Mutating a helical minibinder against an AraC effector-binding domain-containing protein

The target, an AraC effector-binding domain-containing protein (possibly just one domain of it): MFTKCEIKDKPAQPIMSIRMRTAVQELPNVLGKAFGDVAMAIGQQGQQPGGPPFVAYYNMDMQDLDIEVGFPVAKKLQAKGDVKPGEIPAGKVATTVYTGPYGDGMKEAYEALSKLVEEKGLAPTGVVYEIYFNSPMDTPPEKLQTQIVFPLKG

The starting design, a 64-residue minibinder: NNLSPEEIARIRAQMEFAKATIEFLERELEYHKRKGSDKLVILMIEVNIEKNKELYRQLSAMLQ

Predicted starting complex, target first:
């Protein structure tokens, strides 16, 4: 199930993240390490993540995905190795919160967002964010919550 | 490990759910590739297959 899809204006959000290239088959390995590395870099600067982890997808090439993996932060921090300060830009987004397993119901949420954007005559930038509110290691599949965000042009 | 019988049963059920989801998504992936579906749909299916494979692996490790 997913919440009613909405068009919202979001403020800029400071982040700490790693930008990387990966094949889709390597995502589980690289994401675990990347989230740990970003959390460590934040902690080494005396800060805590300002919210749940995210992945941004900048392209759809399954053999060479361009992704950004990180956490929001309350203020701009300093770079630590591959972990860089950055920002999710301010702007208009289409978004929903999906509750359920990583499966067919999530596809329906993506399709509903795309339909809303088309119906409103708006254009997505082509970037997709997934924000993970809980972990499958301690959360039953039917209670997993993922926010899906389509940034929009203009 | 010190897991209760109820905890073991839940983990095994979650593993079977992940396995069934992988099998379903692999069929959906083949269909959508054949149909020439939108790249975002295909990406989401592939990503979710990998998420379920990792979940299965992690749950299996908890039973050892």
């Amino acid at each position: 199930m997913f919440t009613k899809c909405e068009i919202k204006d979001k403020p800029a959000q400071p982040i700490m993240s790693i930008r990387m290239r990966t094949a889709v088959q390597e995502l589980p390995n690289v994401l675990g390490k990347a989230f740990g590395d970003v959390a460590m870099a934040i902690g080494q600067q005396g800060q805590q993540p300002g919210g749940p982890p995210f992945v941004a997808y900048y392209n759809m090439d399954m053999q060479d995905l361009d992704i950004e993996v990180g956490f929001p932060v309350a203020k701009k921090l300093q770079a630590k190795g591959d972990v860089k300060p950055g920002e999710i830009p301010a702007g208009k987004v289409a978004t929903t919160v999906y509750t359920g397993p990583y499966g067919d119901g999530m596809k329906e949420a993506y399709e509903a967002l795309s339909k809303l954007v088309e119906e409103k005559g708006l254009a997505p930038t082509g970037v997709v964010y997934e924000i993970y509110f809980n972990s499958p290691m301690d959360t039953p599949p039917e209670k997993l919550q993922t926010q899906i965000v389509f940034p929009l042009k203009g | 490990n010190n897991l209760s019988p109820e905890e073991i049963a839940r983990i095994r059920a979650q593993m079977e759910f992940a396995k069934a989801t992988i099998e379903f998504l692999e069929r959906e992936l083949e269909y959508h590739k054949r149909k020439g579906s939108d790249k975002l749909v295909i990406l989401m299916i592939e990503v979710n297959i990998e998420k379920n494979k990792e979940l299965y692996r992690q749950l299996s490790a908890m039973l050892q």

The target site spans helix residues such as Val24, Pro28, Lys107 and Tyr110, strand residues such as Tyr57, Glu130 and Tyr132, and loops around Met60, Tyr102 and Met137. All structures here are computer models, and the effects on binding are predicted from them, not measured. The starting design has no reliable placement on the target, so its residues have no assignable contacts. Mutations always refer to the binder, and each round builds on the best design so far and is compared with it.

1. Lysine 51 to threonine shortens a side chain in helix 2 and removes its positive charge. The variant ranks worse and is dropped. Its position on the target is also uncertain, so no particular contact can be blamed.

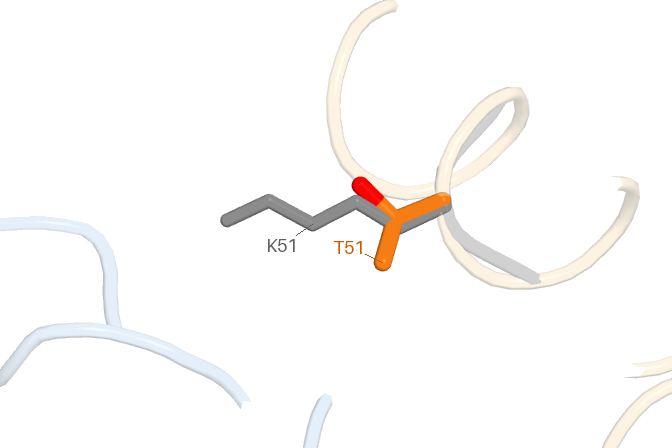
Lysine 51 to threonine, with the old binder overlaid on the new pose and no target residue near enough to draw; in the close-ups, old side chains are gray, new ones orange and target residues blue. In every panel, a dashed line is a polar contact in that particular model; some don't hold up in repeat predictions, and the text doesn't count them.

2. Phenylalanine 24 to glutamate and glutamate 28 to leucine in helix 1 come with valine 47 to asparagine and leucine 55 to serine in helix 2. The set is predicted to diminish binding. Three hydrophobic side chains become polar, which may cost packing, but there is no dependable pose to check that against.

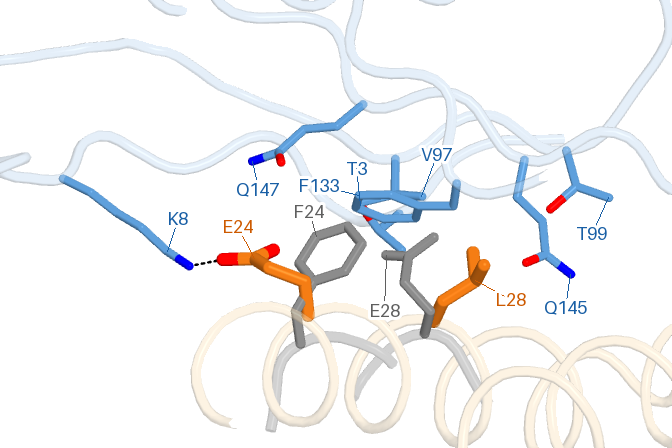
Glutamate 28 to leucine and phenylalanine 24 to glutamate, with the old binder overlaid on the new pose, near target residues including Val97, Phe133 and Gln147.

3. Helix 2 takes lysine 39 to isoleucine, valine 41 to glutamate, glutamate 46 to serine and asparagine 48 to tyrosine. This reshuffling of charge and bulk ranks worse. The docking stays unresolved, leaving the cause open.

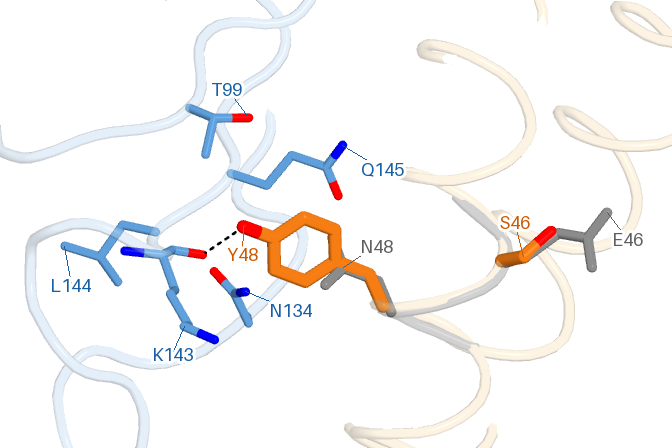
Asparagine 48 to tyrosine and glutamate 46 to serine, with the old binder overlaid on the new pose, near target residues including Asn134, Lys143 and Gln145.

4. Leucine 40 to phenylalanine, methionine 44 to leucine and glutamate 54 to proline all fall in helix 2. Together they are predicted to be damaging, and the placement remains unreliable. Proline lacks the backbone NH that a helix uses for hydrogen bonding, so it is a reasonable suspect, though it is not tested alone.

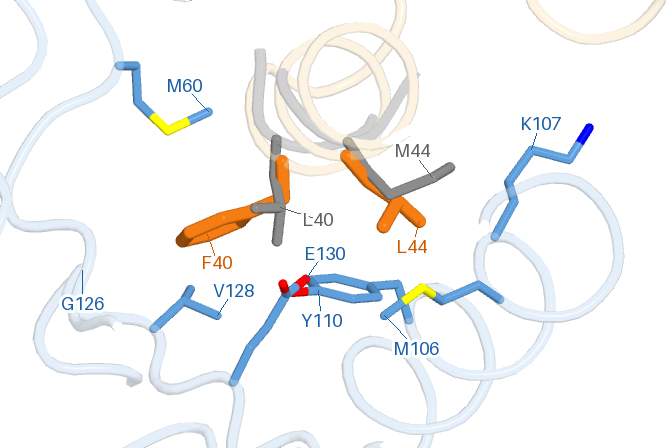
Leucine 40 to phenylalanine and methionine 44 to leucine, near target residues including Met60, Tyr110 and Glu130.

5. Leucine 43 to isoleucine and methionine 44 to tryptophan reshape two hydrophobic neighbors in helix 2. The pair ranks worse. Both new side chains are less flexible than the old ones, but no trustworthy pose shows whether that matters.

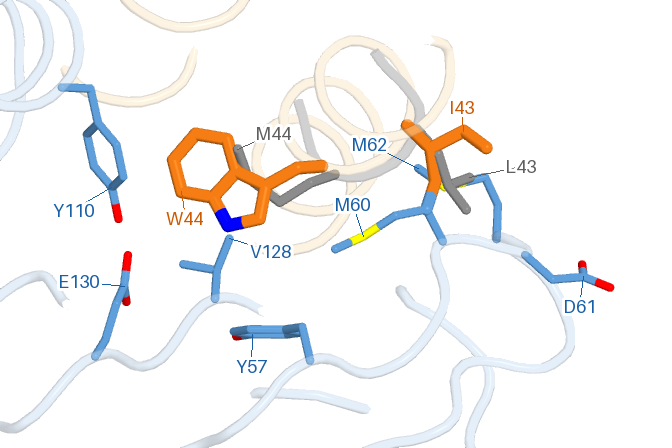
Methionine 44 to tryptophan and leucine 43 to isoleucine, with the old binder overlaid on the new pose, near target residues including Tyr57, Met60 and Tyr110.

6. This round combines leucine 40 to methionine, asparagine 48 to glutamate and lysine 51 to arginine, each extending a side chain in helix 2. The combination is predicted to diminish binding. The model again fails to settle on a complex, so it offers no structural explanation.

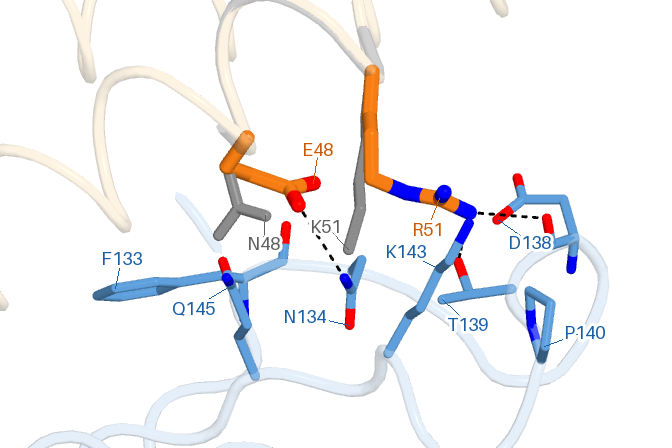
Lysine 51 to arginine and asparagine 48 to glutamate, with the old binder overlaid on the new pose, near target residues including Phe133, Asp138 and Lys143.

7. Glutamine 14 to leucine and phenylalanine 24 to tyrosine in helix 1 accompany valine 41 to aspartate and leucine 43 to methionine in helix 2. The result ranks worse and has no clear docking position. The starting sequence remains the best design so far.

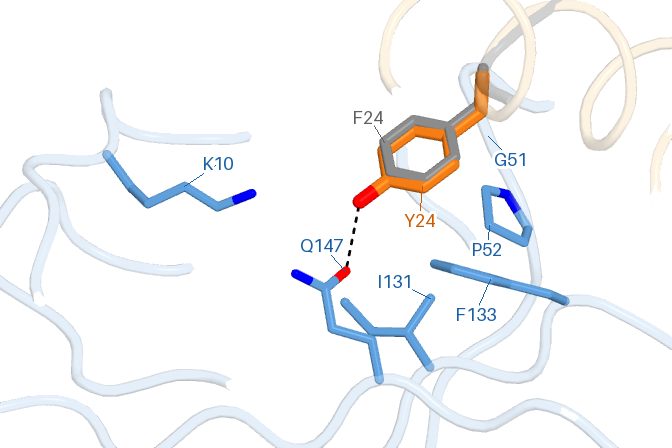
Phenylalanine 24 to tyrosine, with the old binder overlaid on the new pose, near target residues including Pro52, Ile131 and Phe133.

8. Leucine 25 to threonine puts a smaller, polar side chain in helix 1. It is predicted to boost binding greatly and is carried forward. The binder now has a well-defined pose, with Thr25 resting against target Asp104. The smaller residue may help helix 1 settle beside that loop, although one contact hardly explains so large a change.

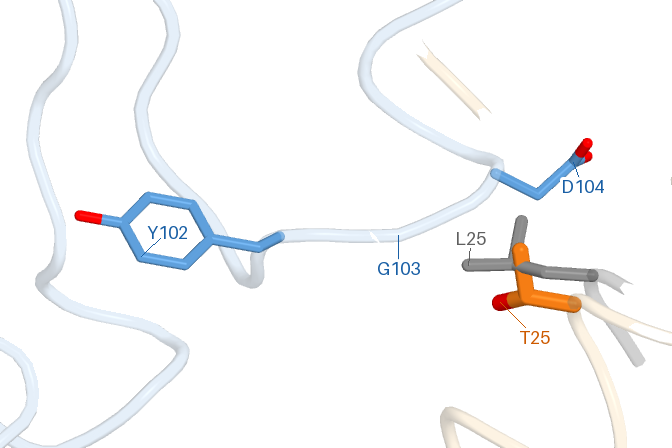
Leucine 25 to threonine, beside target Tyr102, Gly103 and Asp104.

9. The mutations are glutamate 28 to aspartate and asparagine 48 to aspartate. Binder Glu28 lies against target Asp104, putting two negative charges together, while binder Asn48 contacts target Tyr102 and Gly103 and hydrogen-bonds to the Gly103 backbone. The pair ranks better and is kept. Binder Asp28 forms a salt bridge with target Lys107, and Asp48 preserves the asparagine's contacts, though its charge sits near target Glu130. Binder Met44 gains contact with target Glu130 and Ile45 with target Lys107, while Phe24, Thr25 and His32 lose their interactions with target Asp104. Trading repulsion for attraction at position 28 is a plausible reason for the gain, but the two mutations are not separated.

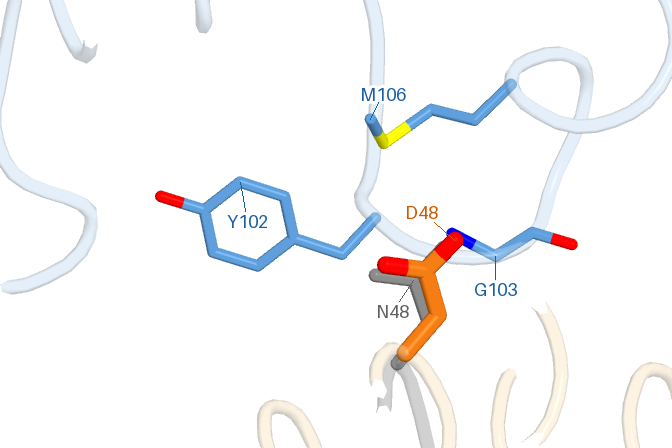
Asparagine 48 to aspartate, beside target Tyr102, Gly103 and Met106.

10. Isoleucine 11 to valine, valine 41 to isoleucine and glutamate 50 to methionine come together. Binder Ile11 has no consistent target contact, Val41 grazes target Lys107 and Glu111, and Glu50 lies against target Val24, Gln25 and Pro28. The trio is predicted to be advantageous and becomes the best design so far. Binder Val11 stays off the interface, Ile41 packs against target Tyr110 and Glu111, and Met50 covers the same patch as the glutamate. Binder Glu46 also picks up target Val24 and Val47 picks up target Tyr57, while Lys51 loses a hydrogen bond to target Tyr132. Methionine probably suits the largely nonpolar patch better than a carboxylate, which is costly to strip of water, and the larger Ile41 may help too.

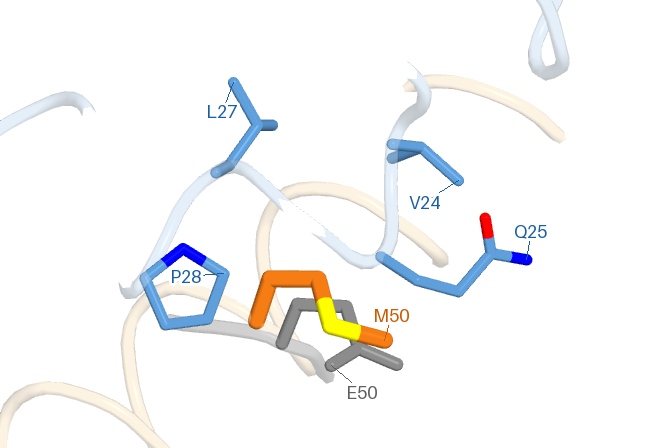
Glutamate 50 to methionine, beside target Val24, Gln25, Leu27 and Pro28.

11. Helix 2 receives isoleucine 41 to tryptophan, isoleucine 45 to aspartate and aspartate 48 to phenylalanine. Binder Ile41 contacts target Tyr110 and Glu111, Ile45 brushes target Lys107, and Asp48 hydrogen-bonds to the target Gly103 backbone. The variant ranks far worse and is discarded. It no longer docks reliably. Phenylalanine's side chain cannot make that hydrogen bond, and two new aromatic rings may crowd the interface.

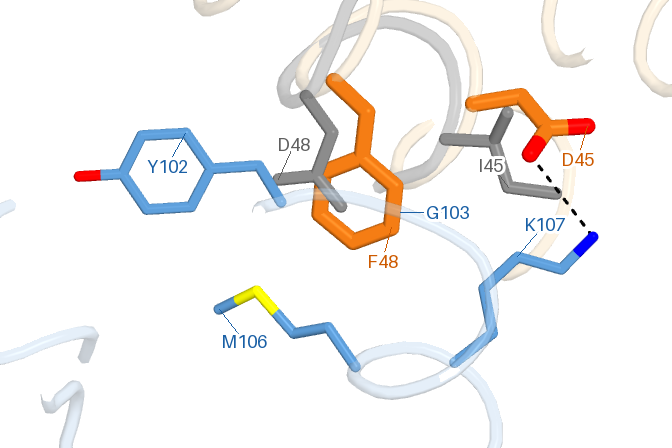
Aspartate 48 to phenylalanine and isoleucine 45 to aspartate, near target Tyr102, Gly103, Met106 and Lys107.

12. Phenylalanine 24 to methionine is paired with aspartate 48 to alanine. Binder Phe24 only skims target Asp104, whereas Asp48 nestles against target Tyr102 and Gly103. The change is predicted to be severely damaging, and the defined pose disappears. Alanine is too small to crowd anything, so losing the polar contact at 48 could explain both this round and the previous one. A contribution from Met24 cannot be excluded.

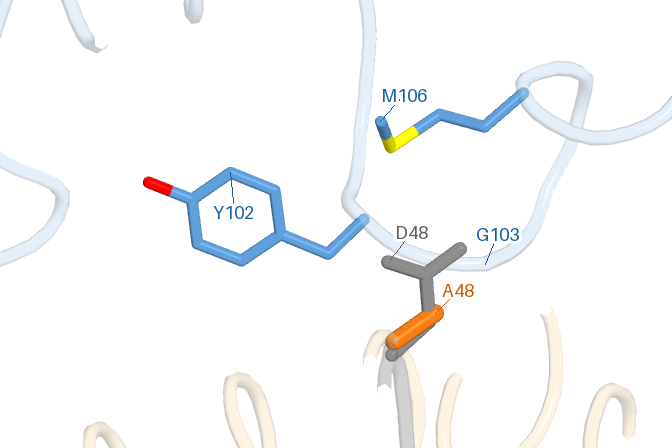
Aspartate 48 to alanine, with the variant overlaid on the earlier design's pose, near target Tyr102, Gly103 and Met106.

13. Helix 1 takes glutamine 14 to lysine, alanine 20 to serine, threonine 25 to leucine and histidine 32 to asparagine. Binder Gln14 lightly touches target Pro136, Met137 and Thr139, Ala20 has no regular partner, Thr25 grazes target Gly103, and His32 leans on target Lys107. The set ranks better and is carried forward. Binder Lys14 hydrogen-bonds to the backbone of target Pro136 and Met137, and Leu25 packs against target Gly103. Ser20 stays clear of the target, Asn32 only brushes target Lys107, and Ile41 shifts from target Glu111 to Lys107. Lysine's long side chain ends in a good donor for backbone carbonyls, which may account for some of the gain. With leucine restored, the threonine from round 8 is evidently not needed for a defined pose in this background.

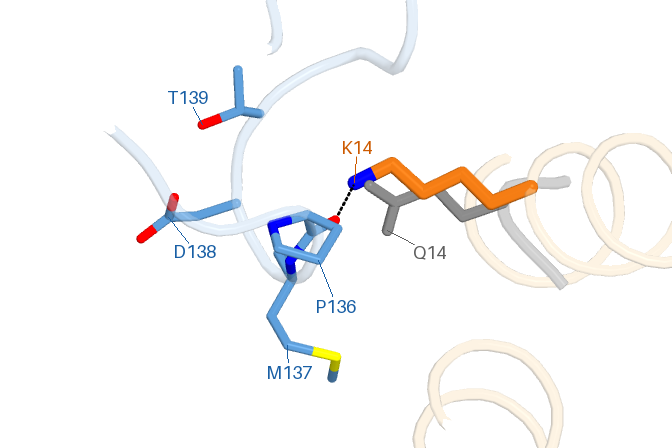
Glutamine 14 to lysine, beside target Pro136, Met137, Asp138 and Thr139.

14. Lysine 14 to glutamine, asparagine 32 to histidine and isoleucine 41 to valine restore three starting residues. Binder Lys14 holds the target backbone at Pro136 and Met137, Asn32 is marginally in touch with target Lys107, and Ile41 packs against that same lysine. Reverting them is predicted to diminish binding, so the variant is dropped. Binder His32 and Val41 both contact target Lys107, but Asp28 loses its salt bridge to it, and Gln14 merely skims the target around Pro136. The lost polar interactions are a likely cause, consistent with a useful role for Lys14 without isolating it.

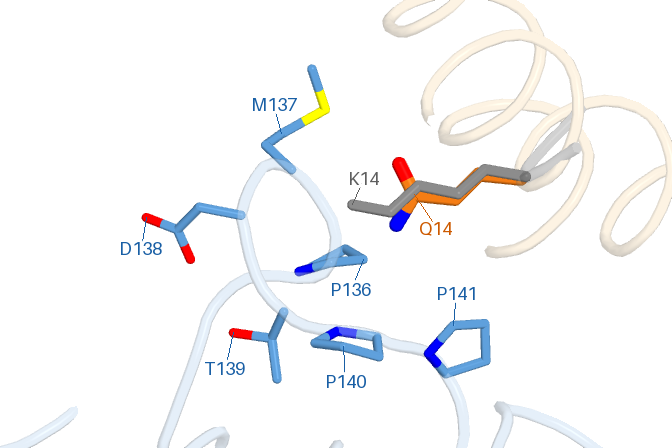
Lysine 14 to glutamine, beside the target stretch from Pro136 to Pro141.

15. Lysine 51 to tyrosine replaces a residue that packs against target Tyr102 and Tyr132 and forms a salt bridge with target Glu130. This single mutation ranks far worse. No reliable pose survives. The site seems to suit a slender chain that runs past the aromatic rings and delivers a positive charge, which may also offset the repulsion between binder Asp48 and target Glu130. Threonine alone and arginine in combination also ranked worse earlier, though without a defined pose, so shape may matter as well as charge.

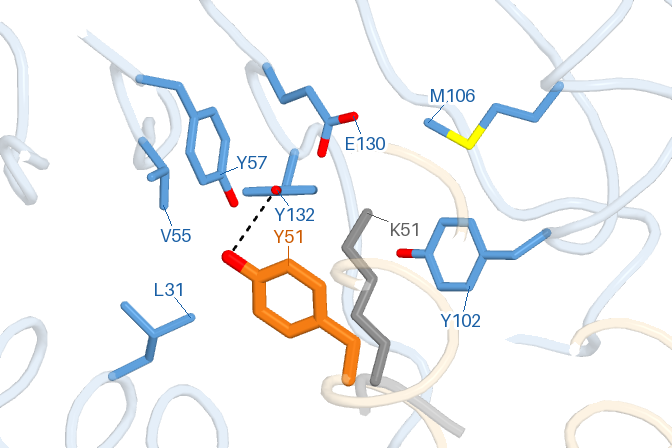
Lysine 51 to tyrosine, among target residues including Tyr57, Tyr102, Glu130 and Tyr132.

16. The mutations are leucine 25 to glutamine, lysine 39 to glutamate and aspartate 48 to isoleucine. Binder Leu25 rests on target Gly103, Lys39 has slight contact with target Met60 and Met62, and Asp48 hydrogen-bonds to the target Gly103 backbone. Predicted binding falls sharply, and the placement becomes uncertain. Large, small and branched nonpolar residues at 48 have now all accompanied a steep loss. That points to a need for polarity there, although each came with other mutations.

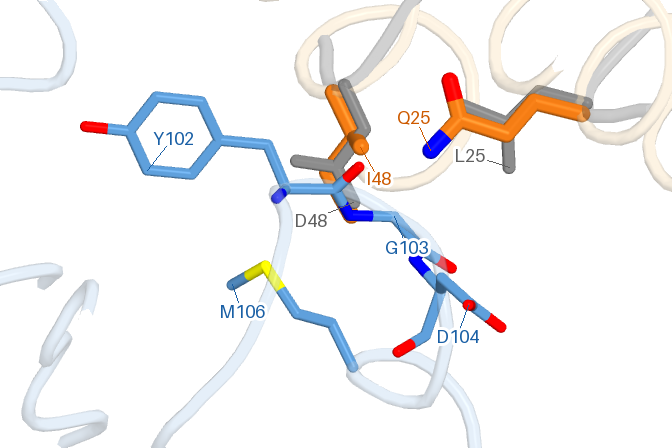
Aspartate 48 to isoleucine and leucine 25 to glutamine, with the variant overlaid on the earlier design's pose, near target Tyr102, Gly103, Asp104 and Met106.

17. Lysine 33 to glutamine removes a charge from a helix 1 position with no lasting target contact. It is predicted to be tolerated, ranking about the same, and is not adopted. Gln33 also stays off the interface, which probably explains the indifference.

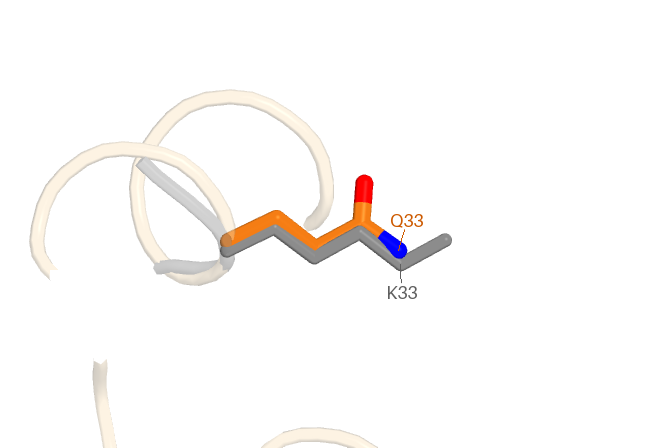
Lysine 33 to glutamine, with no target residue near enough to draw.

The overall best is the design from round 13: NNLSPEEIARVRAKMEFAKSTIEFLERDLEYNKRKGSDKLIILMIEVDIMKNKELYRQLSAMLQ

It ranks far better than the start and has a confidently modelled interface. It carries Val11, Lys14, Ser20, Asp28, Asn32, Ile41, Asp48 and Met50, with position 25 back at its original leucine.

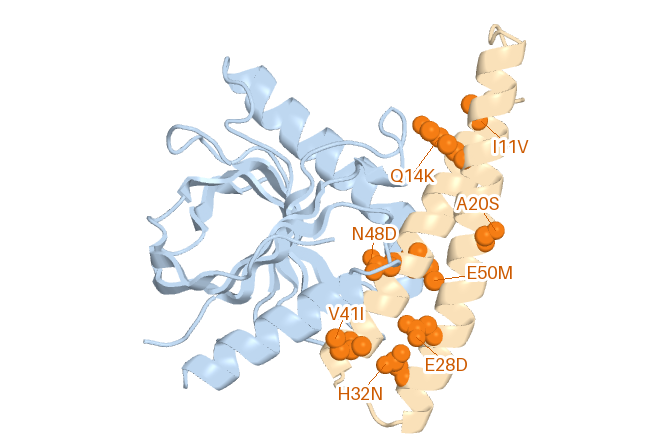
The whole final complex, with the target pale blue, the binder pale orange and side chains that differ from the start shown as orange spheres.

The predictions favor a binder whose helix 2 supplies most of the interface through nonpolar packing. Binder Leu40, Leu43, Met44 and Val47 cover the surface around target Tyr57, Met60, Tyr110 and Phe150, Met50 meets target Val24 and Pro28, and Leu55, Leu59 and Met62 meet target Pro136 and Met137. Within that face, the strongest evidence is for lysine at 51, reaching target Glu130 past Tyr102 and Tyr132. A short polar residue at 48 also appears important, with both aspartate and asparagine able to hydrogen-bond to the target Gly103 backbone.

On helix 1, the models favor Asp28 opposite target Lys107 and Lys14 reaching the backbone of target Pro136 and Met137, though both gains came with other mutations. Binder Phe17 adds packing against target Pro101 and Pro141, position 25 can be leucine or threonine depending on its background, and position 33 accepts glutamine. The predictions argue against tyrosine at 51 and nonpolar residues at 48, and more tentatively against a negative charge beside target Asp104 or on the patch around target Val24 and Pro28.